Interviewer: How does an antibody grip a site where loops rich in positive charge flank a largely polar helical surface? The target is a Ner winged helix-turn-helix DNA-binding domain-containing protein from Gammaproteobacteria.

Target sequence: MNHDQIKKALHDKGLTFTALAKASGKKYQTLTACSMRKVTSKPCALIIAAGLGMDVNEVFPDVEQYKSKSRKELTTGSLDKAKAALKKANLEVAVA

Starting antibody Fv, numbered sequentially along each chain: VH: QVQLKESGPDLVQPSQTLSLTCTVSGFSLTSYAVHWVRQPPGKGLEWVGTLYYRGKTHYNSALKSRLSISRDTSKNQVFLKLSSLETEDTAMYYCTRSMLGDDRPTAMEYWGQGTSVTVSS VL: DIQMTQTTSSLSASLGDRVTFSCRASQDIKKNLNWYQQKPDGTVKLLIFYSDALISGVPSRFSGSGSGTDYSLTIANLEQEDFATYFCQQDYSSVVTFGSGTKLEIK

Designer: Every structure and binding change here is a computed prediction, unconfirmed by measurement.

Interviewer: Is binding enhanced by heavy D102V with light F49I/L54S?

Designer: Heavy Asp102 grazes target Gln29, light framework Phe49 rests against target Gln29, Thr30 and Val39, and light Leu54 makes a backbone hydrogen bond with target Thr40. No, predicted binding is greatly diminished. No reliable pose emerges, so the replacements cannot be judged separately.

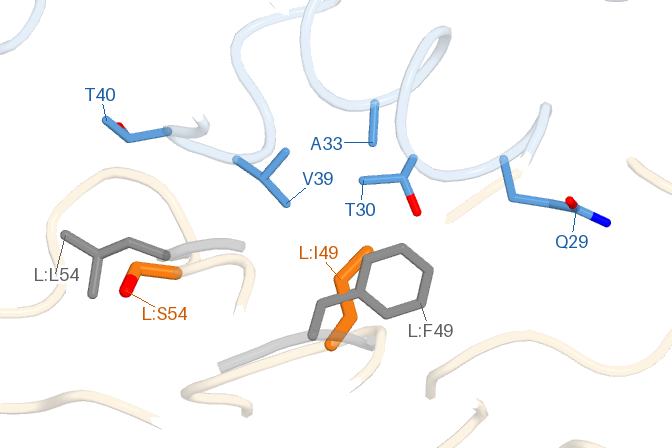
Light F49I/L54S near target Gln29, Thr30, Val39 and Thr40, with old side chains gray, new ones orange and target residues blue. The close-ups each come from a single predicted structure, whose polar contacts are dashed; the text counts only contacts that most of the models share.

Interviewer: What does heavy K56N do to affinity?

Designer: Lys56, in CDR-H2, has no lasting target contact. Predicted affinity holds steady. Asparagine makes none either, which probably explains the indifference.

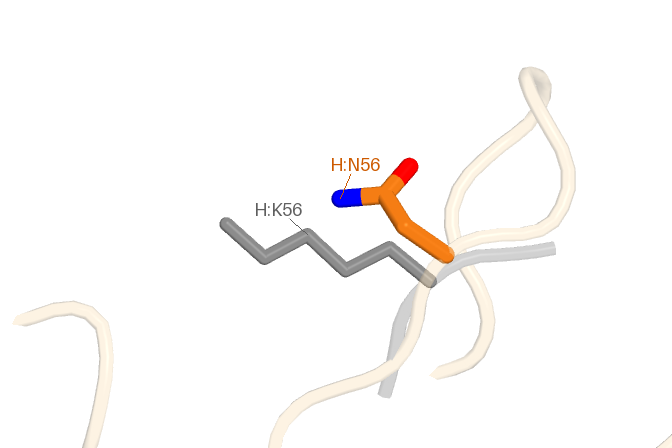
Heavy K56N, with no target residue close enough to draw.

Interviewer: Explain what heavy L100F with light A53T/I55L does to binding.

Designer: Heavy Leu100 meets target Gln29, light Ala53 sits against target Val39, and light Ile55 brushes target Lys38 and Val39. The mutant severely impairs predicted binding. Its placement is uncertain; extra bulk may crowd the interface, but no single replacement can be blamed.

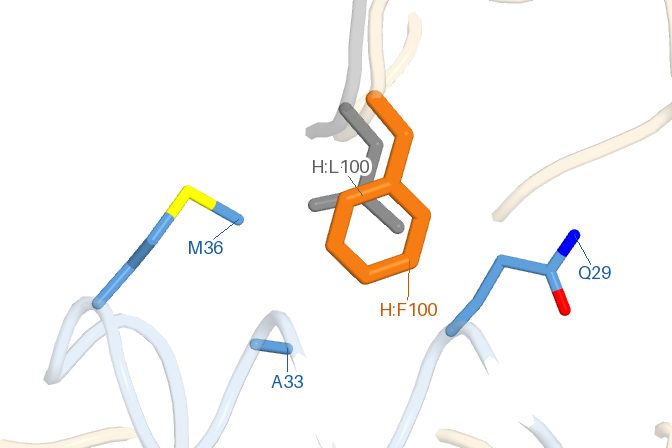
Heavy L100F overlaid on the earlier pose, beside target Gln29, Ala33 and Met36.

Interviewer: Is heavy R104G predicted to be the better binder?

Designer: Arg104, in CDR-H3, holds no stable target contact. Yes, predicted better, and it becomes the best design so far. Glycine makes no contact itself, but heavy Leu100 reaches target Ala33, and heavy Asp102 settles against target Gln29 with a hydrogen bond. Flexibility may help the loop fit, and losing a positive charge may ease repulsion.

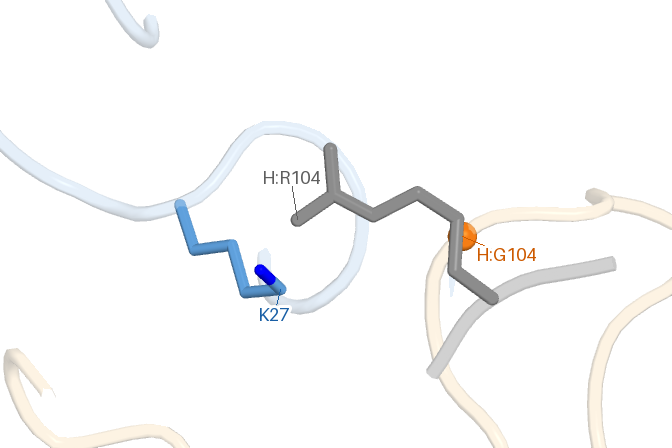
Heavy R104G near target Lys27.

Interviewer: Is binding enhanced by heavy D103E?

Designer: Neighboring Asp103 does not engage the target. No, predicted binding is essentially unaltered, so Asp103 stays. Glutamate keeps the charge and also finds no partner, although heavy Asp102 loses its hydrogen bond to target Gln29.

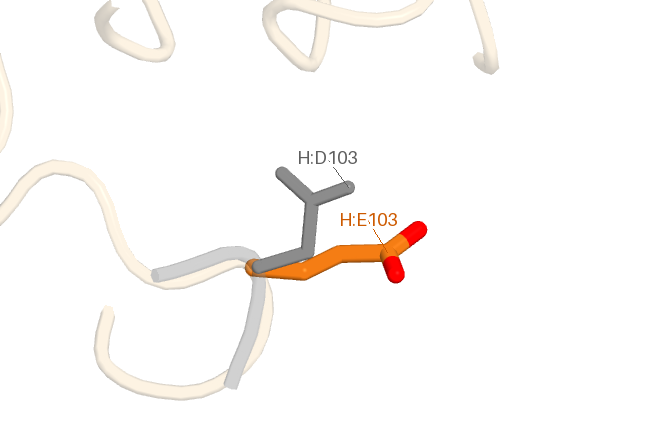
Heavy D103E, with no target residue within drawing range.

Interviewer: What does heavy E109M with light F49Y/S56F do to affinity?

Designer: Heavy Glu109 forms a salt bridge with target Lys38. Light Phe49 now touches target Lys27, Gln29, Thr30 and Val39, while light Ser56 lies against target Lys38 and hydrogen-bonds to the backbones of Arg37 and Lys38. The mutant lowers predicted affinity. Methionine touches Lys38 without pairing charges, phenylalanine cannot make serine's bond to Arg37, and tyrosine misses Lys27. Heavy Asp102 also leaves target Gln29. Lost polar pairing is a plausible cause, though the replacements are confounded.

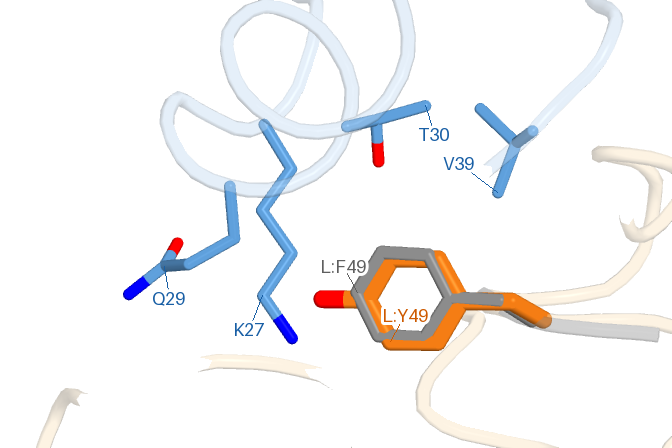
Light F49Y beside target Lys27, Gln29, Thr30 and Val39.

Interviewer: Explain what light A53I does to binding.

Designer: Ala53, in CDR-L2, puts its methyl group against target Val39. The replacement sharply impairs predicted binding. Isoleucine still meets Val39 and some contacts appear elsewhere, but light Ser56 no longer nestles against target Lys38. The larger, branched side chain may shift a closely fitted loop.

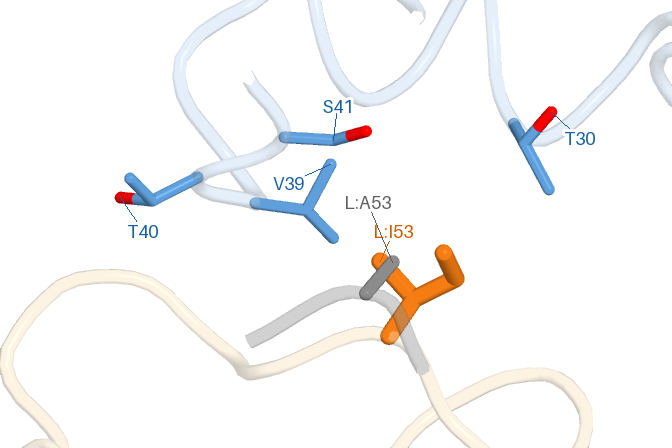
Light A53I near target Thr30, Val39, Thr40 and Ser41.

Interviewer: Is light A53G/L54I/S56R predicted to be the better binder?

Designer: These CDR-L2 residues line the target loop: Ala53 at Val39, Leu54 at Thr40, and Ser56 at Arg37 and Lys38. No, predicted far worse. Glycine only skims the target, isoleucine keeps the Thr40 backbone bond, and arginine loses the Arg37 bond while bringing positive charge beside Lys38. Repulsion and looser packing could both contribute, despite small gains elsewhere.

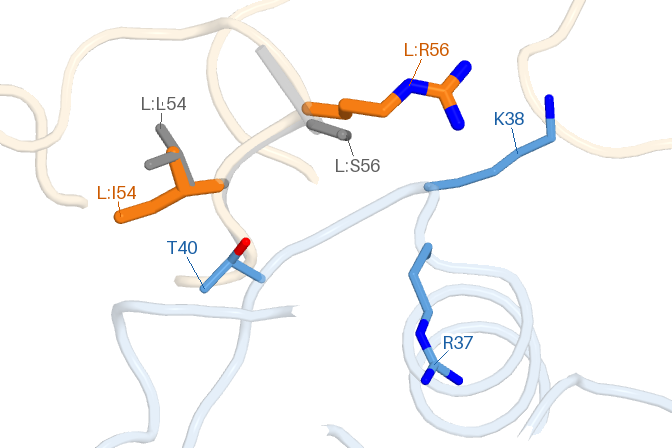
Light L54I/S56R beside target Arg37, Lys38 and Thr40.

Interviewer: Is binding enhanced by light N32Y?

Designer: Asn32, in CDR-L1, hydrogen-bonds to target Lys27. No, predicted binding is greatly diminished. Tyrosine also bonds to Lys27 and adds packing, while heavy Asp102 loses its packing against target Gln29. These contacts hardly explain so large a drop.

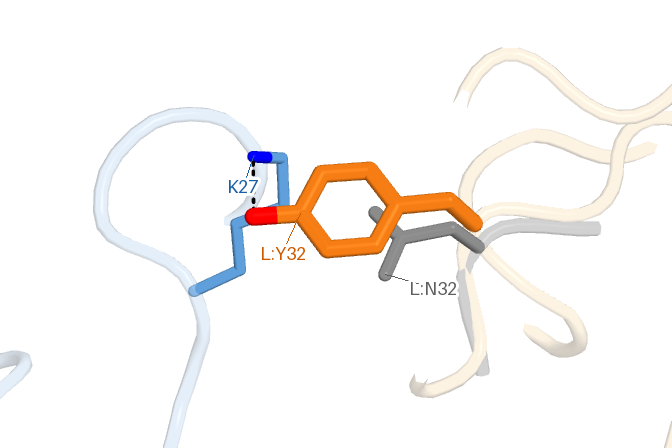
Light N32Y beside target Lys27.

Interviewer: What does light I55L alone do to affinity?

Designer: Ile55 has only glancing contact with target Lys38 and Val39. The replacement lowers predicted affinity. Leucine presses more closely on Val39, but light Ser56 loses its bond to the target Arg37 backbone. Moving the side chain's branch point may disturb the loop.

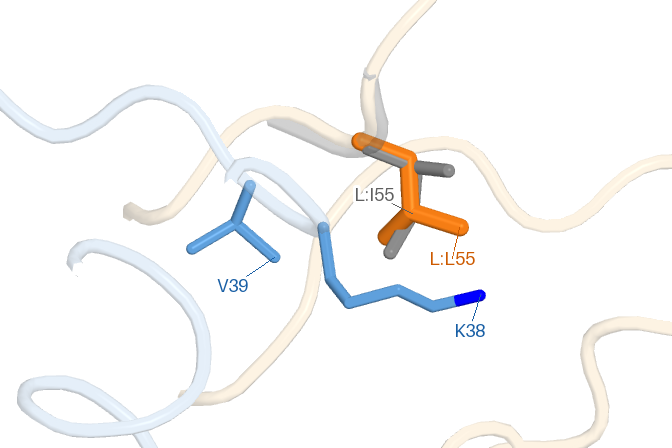
Light I55L near target Lys38 and Val39.

Interviewer: Explain what heavy D103E with light Y50K/L54I does to binding.

Designer: Heavy Asp103 has no partner, light Tyr50 leans on target Lys27, and light Leu54 bonds to the target Thr40 backbone. The mutant enhances predicted binding, and all three replacements carry forward. Glu103 stays unengaged, Lys50 grazes target Thr30, and Ile54 keeps the backbone bond. Target Lys27 trades its bond with light Asn32 for a backbone hydrogen bond with light Lys30. D103E was neutral alone, which points toward the light replacements without separating them.

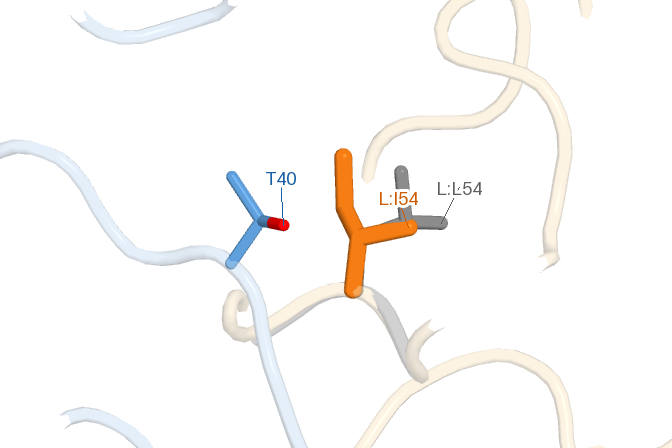
Light L54I beside target Thr40.

Interviewer: Is light F49Y alone predicted to be the better binder?

Designer: In the best design so far, Phe49 touches target Gln29 and Val39. No, predicted worse. Tyrosine keeps both contacts and adds target Ala33, so contacts alone do not explain it. Burying its hydroxyl may be costly.

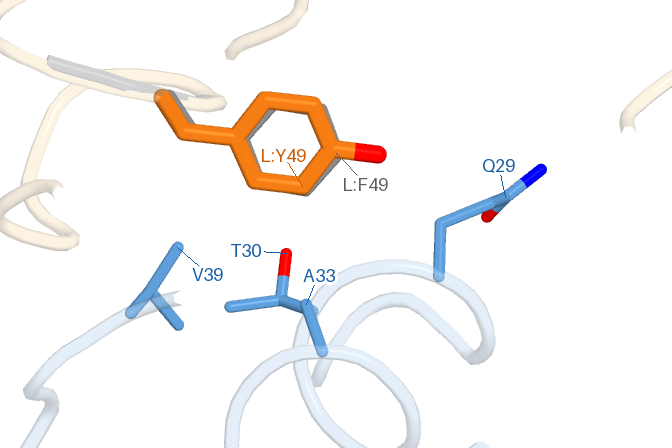
Light F49Y near target Gln29, Thr30, Ala33 and Val39.

Interviewer: Is binding enhanced by light K31E?

Designer: Lys31, in CDR-L1, initially sat near the like-charged target Lys26 and now has no persistent contact. Yes, predicted binding is enhanced, giving a new best design so far. Glutamate only brushes target Lys27, but light Asp52 gains a salt bridge with target Lys26. Reversing the charge probably makes this patch more welcoming to both lysines.

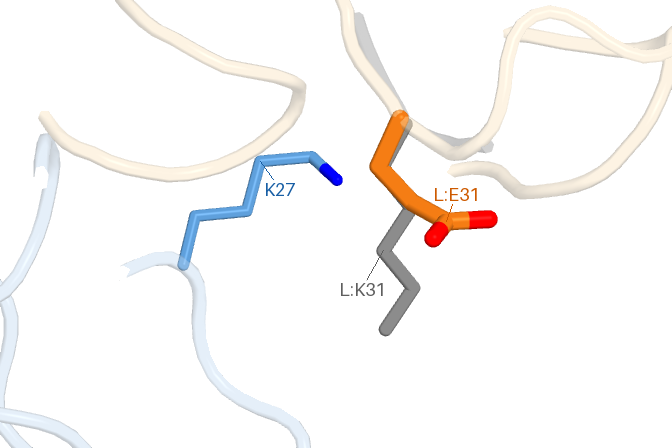
Light K31E near target Lys27.

Interviewer: What does heavy P105S do to affinity?

Designer: Pro105, in CDR-H3, rests against target Gln29. Nothing meaningful changes in the prediction, and proline stays. Serine gives up the contact, suggesting that it contributes little.

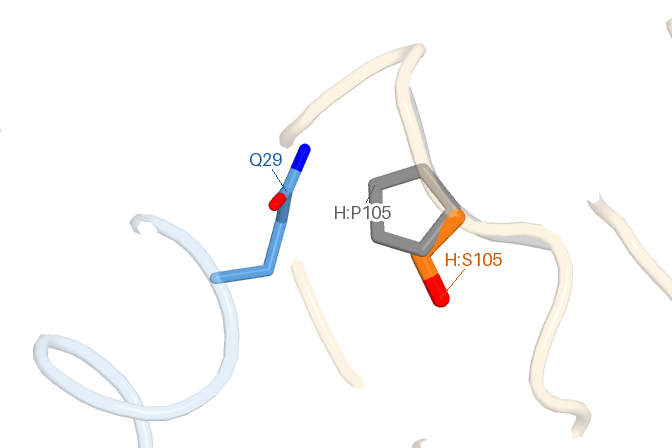
Heavy P105S near target Gln29.

Interviewer: Explain what light I55V does to binding.

Designer: Ile55 still just skims target Lys38 and Val39. The replacement leaves predicted binding unchanged, so isoleucine remains. Valine makes the same faint contacts. Unlike leucine, it shares isoleucine's branching next to the backbone, which may preserve the loop's shape.

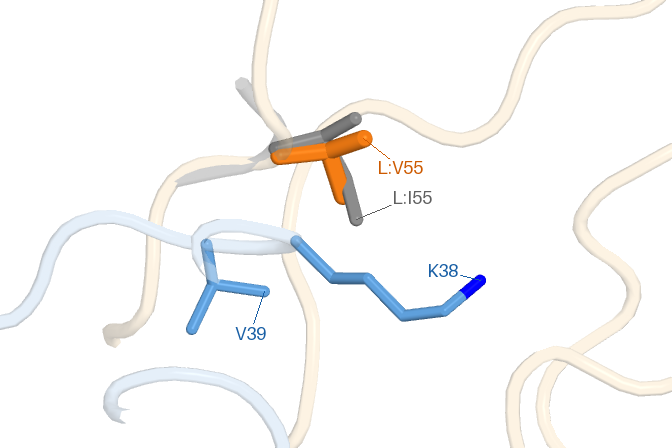
Light I55V near target Lys38 and Val39.

Interviewer: Which design comes out best overall?

Designer: The one carrying heavy D103E/R104G and light K31E/Y50K/L54I. It is predicted to bind far better than the start, with a confidently modelled interface.

Its sequence: VH: QVQLKESGPDLVQPSQTLSLTCTVSGFSLTSYAVHWVRQPPGKGLEWVGTLYYRGKTHYNSALKSRLSISRDTSKNQVFLKLSSLETEDTAMYYCTRSMLGDEGPTAMEYWGQGTSVTVSS VL: DIQMTQTTSSLSASLGDRVTFSCRASQDIKENLNWYQQKPDGTVKLLIFKSDAIISGVPSRFSGSGSGTDYSLTIANLEQEDFATYFCQQDYSSVVTFGSGTKLEIK

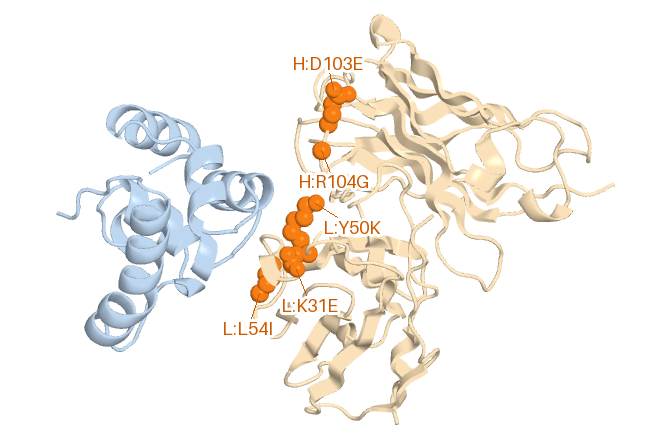
The final complex, with the target pale blue, the binder pale orange and side chains differing from the start as orange spheres.

Interviewer: What does this target want from a binder?

Designer: The predictions favor a CDR-L2 fitted closely to the target loop from Arg37 to Thr40: small light Ala53 against Val39, light Ile54 bonding through its backbone to Thr40, isoleucine or valine at light 55, and light Ser56 bonding to the Arg37 and Lys38 backbones. Light Phe49 and heavy Met99 and Leu100 supply nonpolar surfaces against target Gln29, Lys38 and Val39, with glycine favored at heavy 104.

They also favor acidic groups near the target's lysines: heavy Glu109 at Lys38, light Asp52 at Lys26, and light Glu31 nearby. Positive charge is not excluded everywhere, since light Lys50 ends up against target Lys27.

They disfavor isoleucine at light 53, tyrosine at light 32 or 49, and leucine at light 55, each of which adds contact yet weakens predicted binding. Bulky side chains at light 56 also look risky, though they appear only alongside other replacements.